The target is a protein containing an Imm33-like domain. The site on it is a patch of beta strands and adjoining loops, where exposed hydrophobic side chains lie among charged ones, most of them acidic.

Target sequence: MQEFIEEQKLLCEEFDSAYIKVNADDEVAIAVQTLDREPIVGIRKKVEAGSKVAWYIYGGELDEGEENLFEIVTITQLLEIFPDVMPYLALEEGFRFMIDQDDYEDVWKADS

Starting binder, a nanobody: EVQLVESGGGLVQAGGSLRLSCVASGIDIEGHQLAWYRQPPGNERDWVATIRLDKKLYADSVKGRFTVSRDNAKNTLYLQMNSLEPEDTATYYCWDLDAEIWGQGTLVTVSS

Here is the predicted structure of the unmutated complex.
């Protein structure tokens, strides 16, 4: 957790995002079975009442019905599954990222 | 009103080609992540192709036959479909990930 805080802050500054602290017991939705697909995509959605999940993380693109592949994990679990996305998780609502193993990085905020 | 409208579908013989268009109105699609999906009769909606900036991605089943592109001046997303097969028969939808909007769909029927 501590090793990502500086990178998270730098990313938020670079992309003009508010810094949203990432806690170990925060939850994300991740489609683990898709993570061998590239690019890895993350989407920070508005949190709805009754939910704690803001980030949705998956590889490639999903077919209809593949939304059932999402699993809810804590940040602690995510660190063991796929730590590559940790630098981006402090970006505020509306942000998206797309990354791959060839150093491709694209970060943007959705136009409303 | 914000909407996406597909056109260019129709009946074509196997081996033929079609170009689908998706015209956006009420939003500017420049810089958005855009995708084509298709729904074969009686099946779920499957991902076909995605475009974001200079990055283009294709489902394995269409690689080498389909090309996604965009014309920002016309606010339009395209799908060029070559070497069509009966298995390509589906309703084709455009999807704007940033705006979270689906088009209405255009039917493509490929006869043997």
């Amino acid at each position: 957790m501590q090793e990502f805080i500086e990178e998270q802050k730098l990313l938020c500054e670079e992309f003009d995002s508010a810094y949203i602290k990432v806690n170990a017991d925060d939850e994300v939705a991740i489609a683990v079975q898709t993570l061998d697909r590239e690019p890895i995509v993350g989407i920070r959605k508005k949190v709805e009442a009754g939910s704690k999940v803001a980030w949705y993380i998956y590889g490639g693109e999903l077919d209809e019905g593949e939304e059932n592949l999402f699993e809810i994990v804590t940040i602690t679990q995510l660190l063991e599954i796929f730590p590559d996305v940790m630098p981006y998780l402090a970006l505020e609502e509306g942000f998206r990222f797309m990354i791959d193993q060839d150093d491709y990085e694209d970060v943007w905020k959705a136009d409303s | 009103e914000v909407q996406l409208v597909e056109s260019g579908g129709g009946l074509v013989q196997a081996g033929g080609s079609l170009r689908l268009s998706c015209v956006a109105s009420g939003i500017d699609i420049e810089g958005h992540q855009l995708a084509w999906y298709r729904q074969p009769p009686g099946n779920e909606r499957d991902w076909v192709a995605t475009i974001r900036l200079d990055k283009k991605l294709y489902a394995d089943s269409v690689k080498g036959r389909f090309t996604v592109s965009r014309d920002n001046a016309k606010n339009t997303l395209y799908l060029q479909m070559n070497s069509l097969e009966p298995e390509d028969t589906a309703t084709y939808y455009c999807w704007d990930l940033d705006a979270e909007i689906w088009g209405q769909g255009t039917l493509v029927t490929v006869s043997s």

Residues are numbered sequentially along each chain, not by an antibody scheme. All structures here are models, and every effect on binding is a computed estimate that no experiment has checked.

In the starting model, the binder's framework and CDR2 residue Thr50 meet the target's Glu61 to Glu64 stretch, while Gln33 of CDR1 reaches target Glu61 and Met98. In CDR2, Arg52 and Lys55 pair with target Asp106 and Asp100, respectively. CDR3 lies against target Ile43, Arg96, Trp108 and Ala110. Each design is made from and compared with the template, the best design so far.

What happens when binder arginine 52 goes to tyrosine and aspartate 54 to asparagine, both in CDR2? The design comes out behind in the prediction. Arg52 lies against target Trp108 and Asp106 and forms a salt bridge with the latter, whereas Asp54 has no consistent partner. The variant cannot be placed reliably on the target. Loss of the salt bridge is a plausible cause, but the substitutions are not separated here.

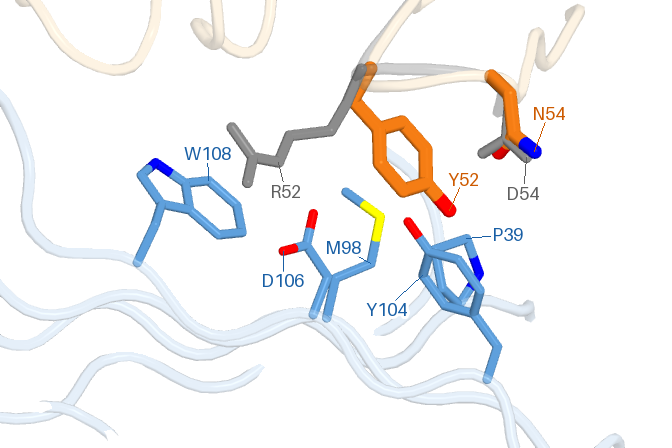
Arginine 52 to tyrosine and aspartate 54 to asparagine, overlaid on the template's pose near target Asp106 and Trp108, with old side chains gray, new ones orange and target residues blue. Each close-up shows one of several predicted models, with close polar atoms joined by dashes; a bond that most other predictions lack is treated as absent in the text.

How does arginine 52 to asparagine fare on its own? It too falls behind in the prediction, with no dependable placement. Asparagine is polar but short and neutral, so it probably cannot replace arginine's pairing with target Asp106. Changing this position alone is enough to set the design back.

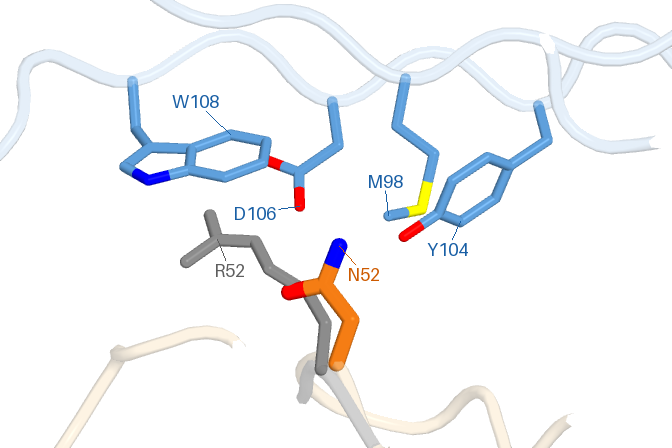
Arginine 52 to asparagine, overlaid on the template's pose beside target Asp106 and Trp108.

What does leucine 97 to asparagine do in CDR3? This design comes out ahead in the prediction and becomes the template. Leucine rests against target Ile43 and hydrogen-bonds through its backbone to target Arg96. Asparagine gives up the packing, keeps the backbone bond and adds a side-chain hydrogen bond to Arg96. A polar partner for that arginine appears to be worth more here than the hydrophobic contact.

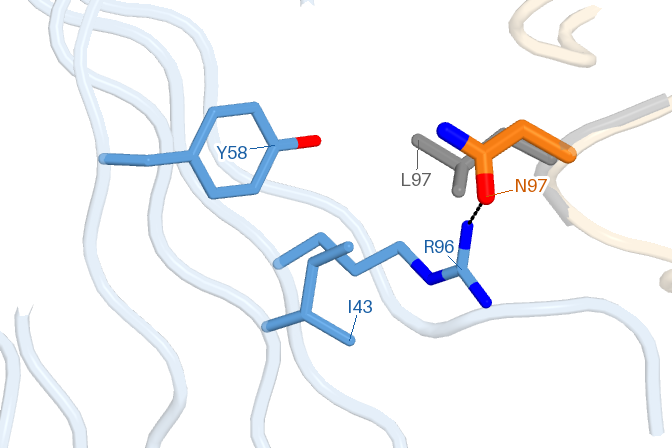
Leucine 97 to asparagine, with target Ile43, Tyr58 and Arg96.

With Asn97 carried forward, what follows from arginine 52 to leucine? The prediction puts it far behind the template. Leucine could in principle cover part of target Trp108, but it offers nothing to the carboxylate of Asp106. No trustworthy complex emerges, which suggests that hydrophobic surface alone is insufficient here.

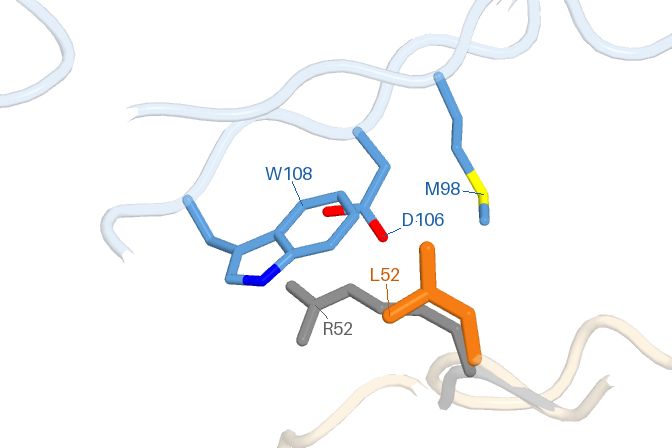
Arginine 52 to leucine, set on the template's pose near target Met98, Asp106 and Trp108.

What is the effect of aspartate 98 to glycine in CDR3? It comes out far behind in the prediction. In the template, Asp98 forms a salt bridge with target Arg96, hydrogen-bonds to Trp108 and sits against Ala110. Glycine has no side chain for these jobs and may also loosen the loop, though the variant's placement is too uncertain to show which matters more.

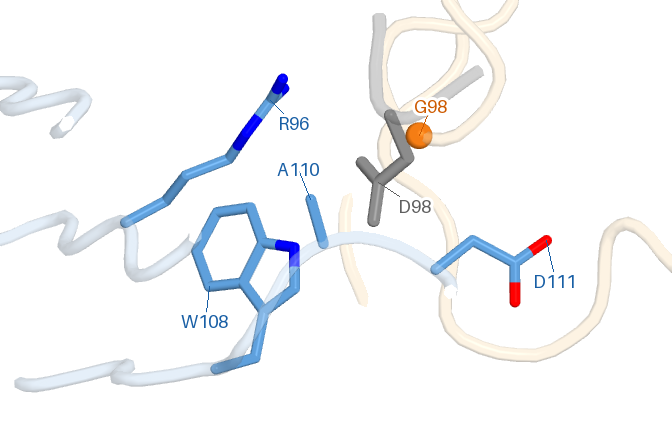
Aspartate 98 to glycine, overlaid on the template's pose by target Arg96, Trp108 and Ala110.

Where does arginine 52 to valine leave the design? It lands far behind in the prediction, without a well-defined binding mode. Valine is short, branched and uncharged, so it likely loses both the pairing with target Asp106 and much of the reach across Trp108.

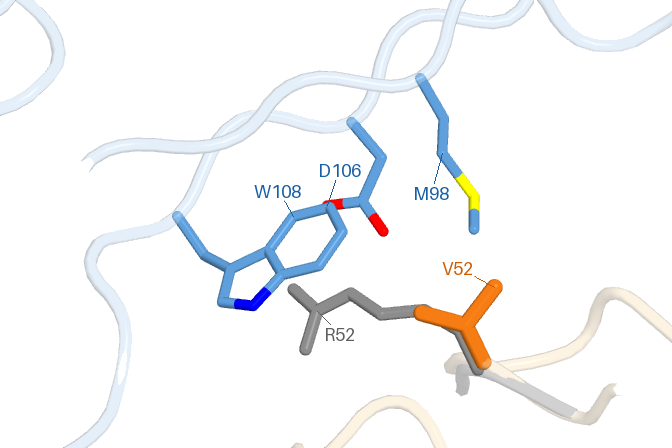
Arginine 52 to valine, set on the template's pose near target Met98, Asp106 and Trp108.

What if CDR3 takes asparagine 97 to glutamate together with glutamate 100 to tyrosine? The pair comes out far behind in the prediction. Both original residues engage target Arg96, Asn97 by hydrogen bonding and Glu100 by a salt bridge. The loop keeps its net charge, yet the model finds no reliable fit. The position of the charge or the added bulk may matter, and neither substitution can be blamed alone.

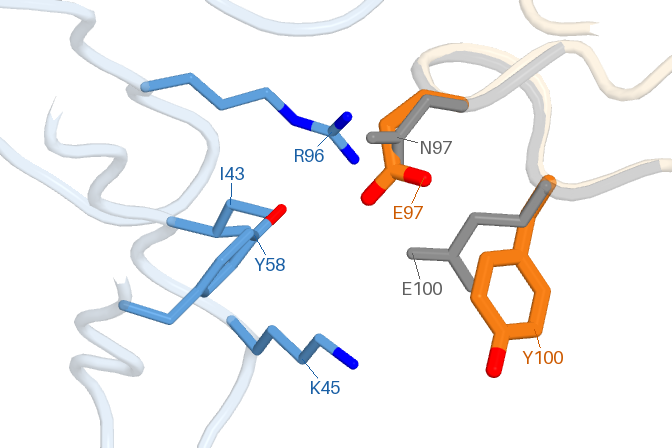
Asparagine 97 to glutamate and glutamate 100 to tyrosine, overlaid on the template's pose near target Lys45 and Arg96.

How does arginine 52 to glutamine compare with the template? In the prediction it is far behind, and its position on the target is unresolved. Glutamine retains some of arginine's length and can donate hydrogen bonds, so the result points toward a need for positive charge, or the full reach of arginine, opposite target Asp106.

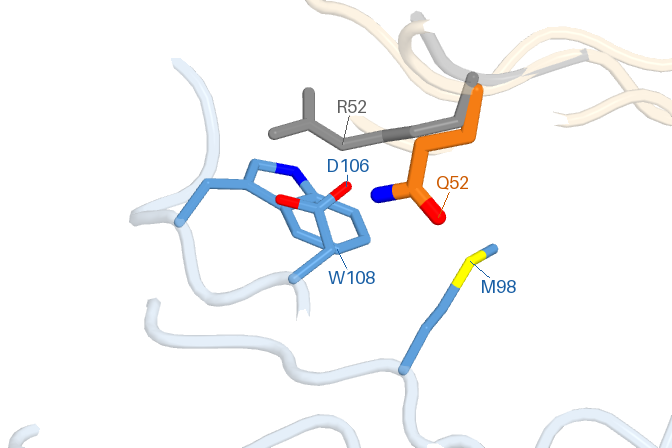
Arginine 52 to glutamine, set on the template's pose beside target Asp106 and Trp108.

What comes of combining arginine 52 to leucine with leucine 57 to valine? This design also comes out far behind in the prediction, with no settled pose. Binder Leu57, in CDR2, leans on target Pro39, and valine might fall short of it. Since Leu52 already causes a large setback by itself, little can be learned about Val57.

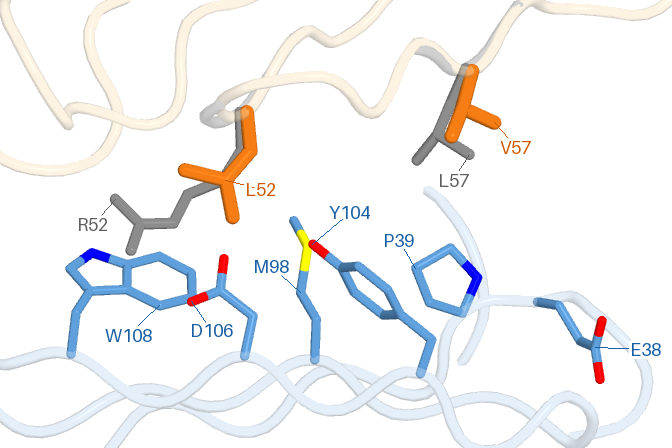
Arginine 52 to leucine and leucine 57 to valine, overlaid on the template's pose near target Pro39, Asp106 and Trp108.

What does histidine 32 to arginine do in CDR1? The prediction places it ahead, and Arg32 joins Asn97 in the template. Histidine touches and hydrogen-bonds to Asp111 in a target loop, while arginine makes a salt bridge there. A fully charged side chain probably suits that carboxylate better than a mostly neutral ring. Elsewhere, binder Lys55 gains contact with target Pro39, binder Arg52 stops packing against Asp106 while keeping their salt bridge, and binder Glu100 loses its bridge to target Arg96.

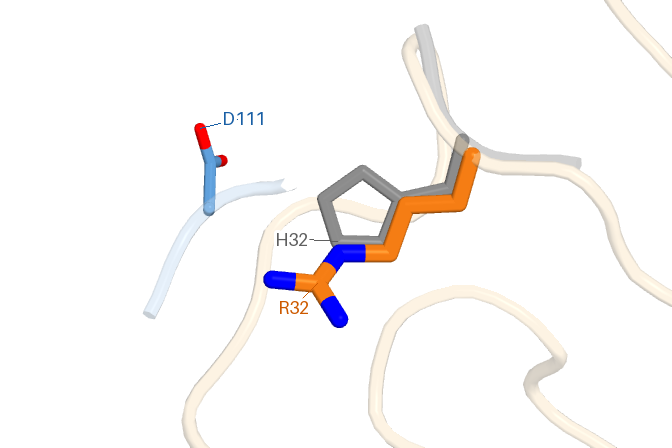
Histidine 32 to arginine, with target Asp111.

How does CDR1 respond to glycine 31 to tyrosine plus glutamine 33 to tyrosine? The design comes out far ahead in the prediction, and both substitutions enter the template. Gly31 only grazes target Trp108, and Tyr31 finds no lasting contact. Tyr33 keeps glutamine's hydrogen bond to target Glu61 and its contact with Met98, adds packing against Val41, Glu61 and Trp108, and hydrogen-bonds to target Tyr58. Binder Asn97 loses its backbone bond to target Arg96. A ring tipped with a hydroxyl suits this partly hydrophobic, partly polar surface, making Tyr33 the likelier contributor, although the substitutions are not tested separately.

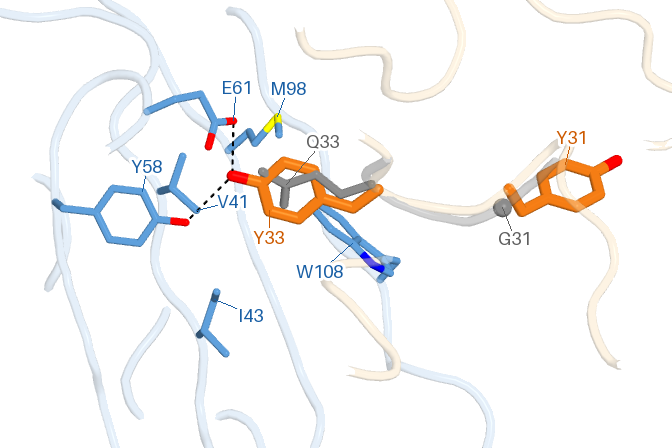
Glycine 31 to tyrosine and glutamine 33 to tyrosine, with target Val41, Tyr58, Glu61, Met98 and Trp108.

What happens with tyrosine 33 to serine? It drops far behind in the prediction. Serine only brushes target Met98 and Trp108, and its hydroxyl makes no bond to Tyr58 or Glu61. Binder Asn97 regains its backbone bond, but binder Arg32, Glu44 and Asp46 lose interactions with target Asp111, Gly65 and Asp63, respectively. With Tyr31 still present, this supports the importance of the ring at 33, both for packing and for positioning the hydroxyl.

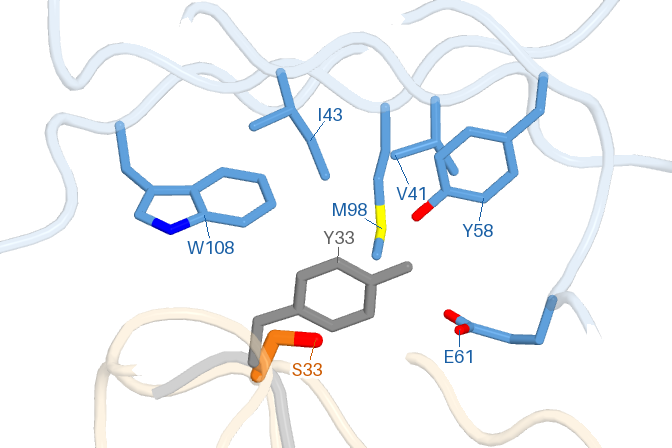
Tyrosine 33 to serine, with target Tyr58, Glu61, Met98 and Trp108.

How does arginine 52 to histidine fare? The design comes out far behind in the prediction. Histidine preserves the packing that arginine now makes against target Met98 and Trp108 and also touches Asp106, but a hydrogen bond replaces the salt bridge. Among other shifts, binder Tyr33 loses its contacts with target Val41 and Tyr58. Because the local packing survives, the missing charge is a likely cause, perhaps compounded by the disturbance at Tyr33.

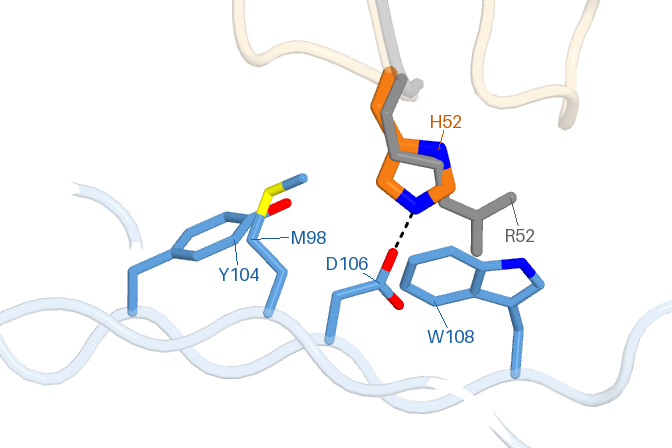
Arginine 52 to histidine, with target Met98, Asp106 and Trp108.

What if arginine 52 to histidine is paired with lysine 55 to arginine? Again the prediction leaves the design far behind, this time without a credible pose. Binder Lys55 lies against target Pro39 and Tyr104 and forms a salt bridge with Asp100. Arginine keeps that charge but evidently does not make up for His52, and its own effect remains unknown.

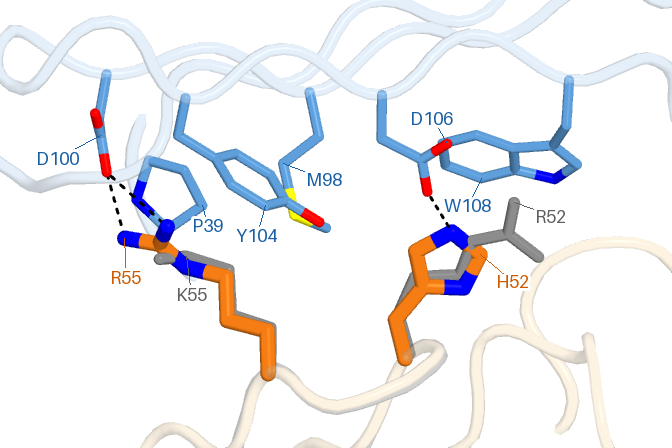
Arginine 52 to histidine and lysine 55 to arginine, with target Pro39, Asp100, Tyr104 and Asp106.

What is the result of asparagine 97 to valine? It comes out far behind in the prediction. In this template Asn97 only skims target Ile43, Tyr58 and Arg96, and valine skims Ile43 alone. Binder Glu44 also loses its hydrogen bond to the backbone of target Gly65. These small changes do not explain so large a setback, though a branched hydrophobic residue may suit the loop's shape less well.

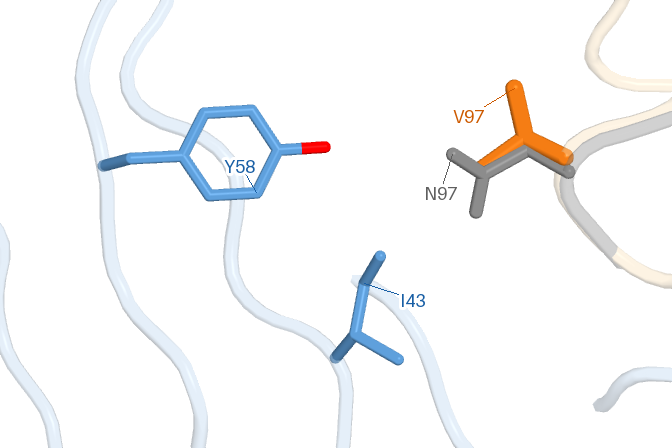
Asparagine 97 to valine, with target Ile43 and Tyr58.

How do tyrosine 33 to histidine and aspartate 98 to asparagine behave together? They put the design far behind in the prediction, and no clear complex is obtained. Histidine probably cannot match tyrosine's reach to target Tyr58 and Glu61, while asparagine lacks the charge for a salt bridge with target Arg96. Either loss, or both, could be responsible.

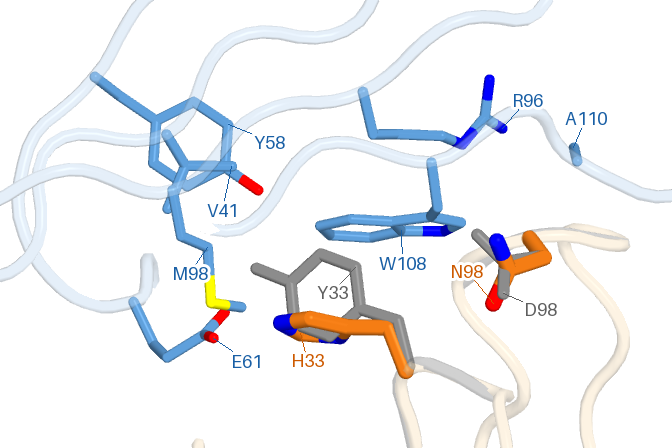
Tyrosine 33 to histidine and aspartate 98 to asparagine, overlaid on the template's pose near target Tyr58, Glu61, Arg96 and Trp108.

What does leucine 53 to phenylalanine do in CDR2? This one comes out behind in the prediction. Both side chains make only glancing contact with target Asp106, and binder Asn97 recovers its backbone bond to target Arg96. The contacts do not account for the decline.

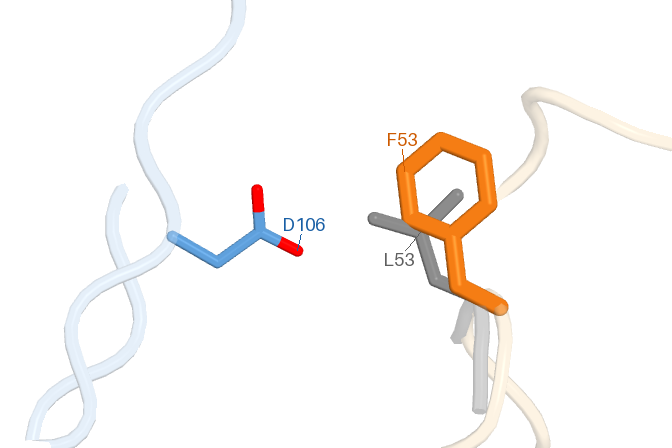
Leucine 53 to phenylalanine, with target Asp106.

Where does tyrosine 33 to isoleucine stand? The prediction has it far behind, with its placement in doubt. Isoleucine is hydrophobic but has neither a flat ring nor a hydroxyl for target Tyr58 and Glu61. Taken with serine, it suggests that this position needs bulk and hydrogen bonding together.

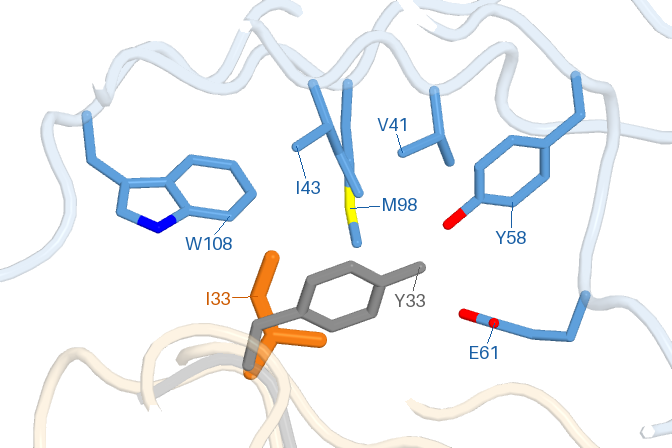
Tyrosine 33 to isoleucine, set on the template's pose near target Val41, Tyr58, Glu61 and Trp108.

What follows from arginine 52 to glycine with asparagine 97 to glutamine? The design comes out far behind in the prediction and cannot be positioned with any certainty. Glycine removes the side chain that meets target Met98, Asp106 and Trp108. Given the other substitutions at 52, that could suffice, so the effect of the longer amide at 97 stays open.

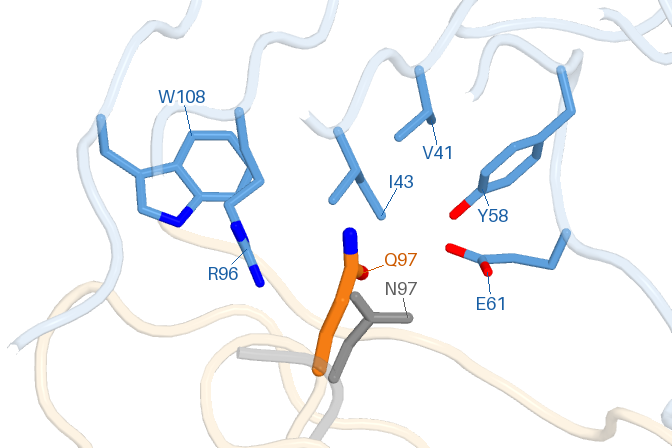
Asparagine 97 to glutamine, overlaid on the template's pose near target Ile43, Tyr58 and Arg96.

The best design overall carries glycine 31 to tyrosine, histidine 32 to arginine, glutamine 33 to tyrosine and leucine 97 to asparagine. It comes out far ahead of the start in the prediction, and its interface is modeled with confidence.

Final sequence: EVQLVESGGGLVQAGGSLRLSCVASGIDIEYRYLAWYRQPPGNERDWVATIRLDKKLYADSVKGRFTVSRDNAKNTLYLQMNSLEPEDTATYYCWDNDAEIWGQGTLVTVSS

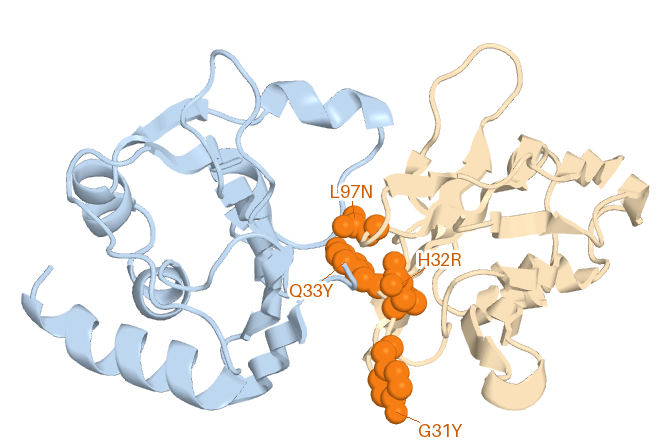
The whole final complex, with the target pale blue, the binder pale orange and the side chains that differ from the start as orange spheres.

Against this target, the predictions favor an aromatic anchor surrounded by matched charges. Binder position 33 does best as tyrosine, its ring against target Val41, Met98 and Trp108 and its hydroxyl within reach of Tyr58 and Glu61. They favor arginine at binder 52 for target Asp106, arginine at 32 for target Asp111, and aspartate at 98 for target Arg96 and Trp108. Asparagine is preferred to leucine or valine at 97, although its final contacts are slight.

Other binder contacts are present in the final model but never tested alone. Lys55 pairs with target Asp100, Leu57 rests on target Pro39, and Glu100 now pairs with target Lys45. Binder Tyr37, Glu44 through Trp47 and Thr50 hold the target's Glu61 to Gly65 stretch.

The predictions argue against replacing binder Arg52 with a neutral residue, whether polar, aliphatic or aromatic, against shrinking Tyr33, and against stripping the side chain from Asp98. They also disfavor valine at 97 and phenylalanine at 53, hydrophobic side chains that find little of the target to rest on.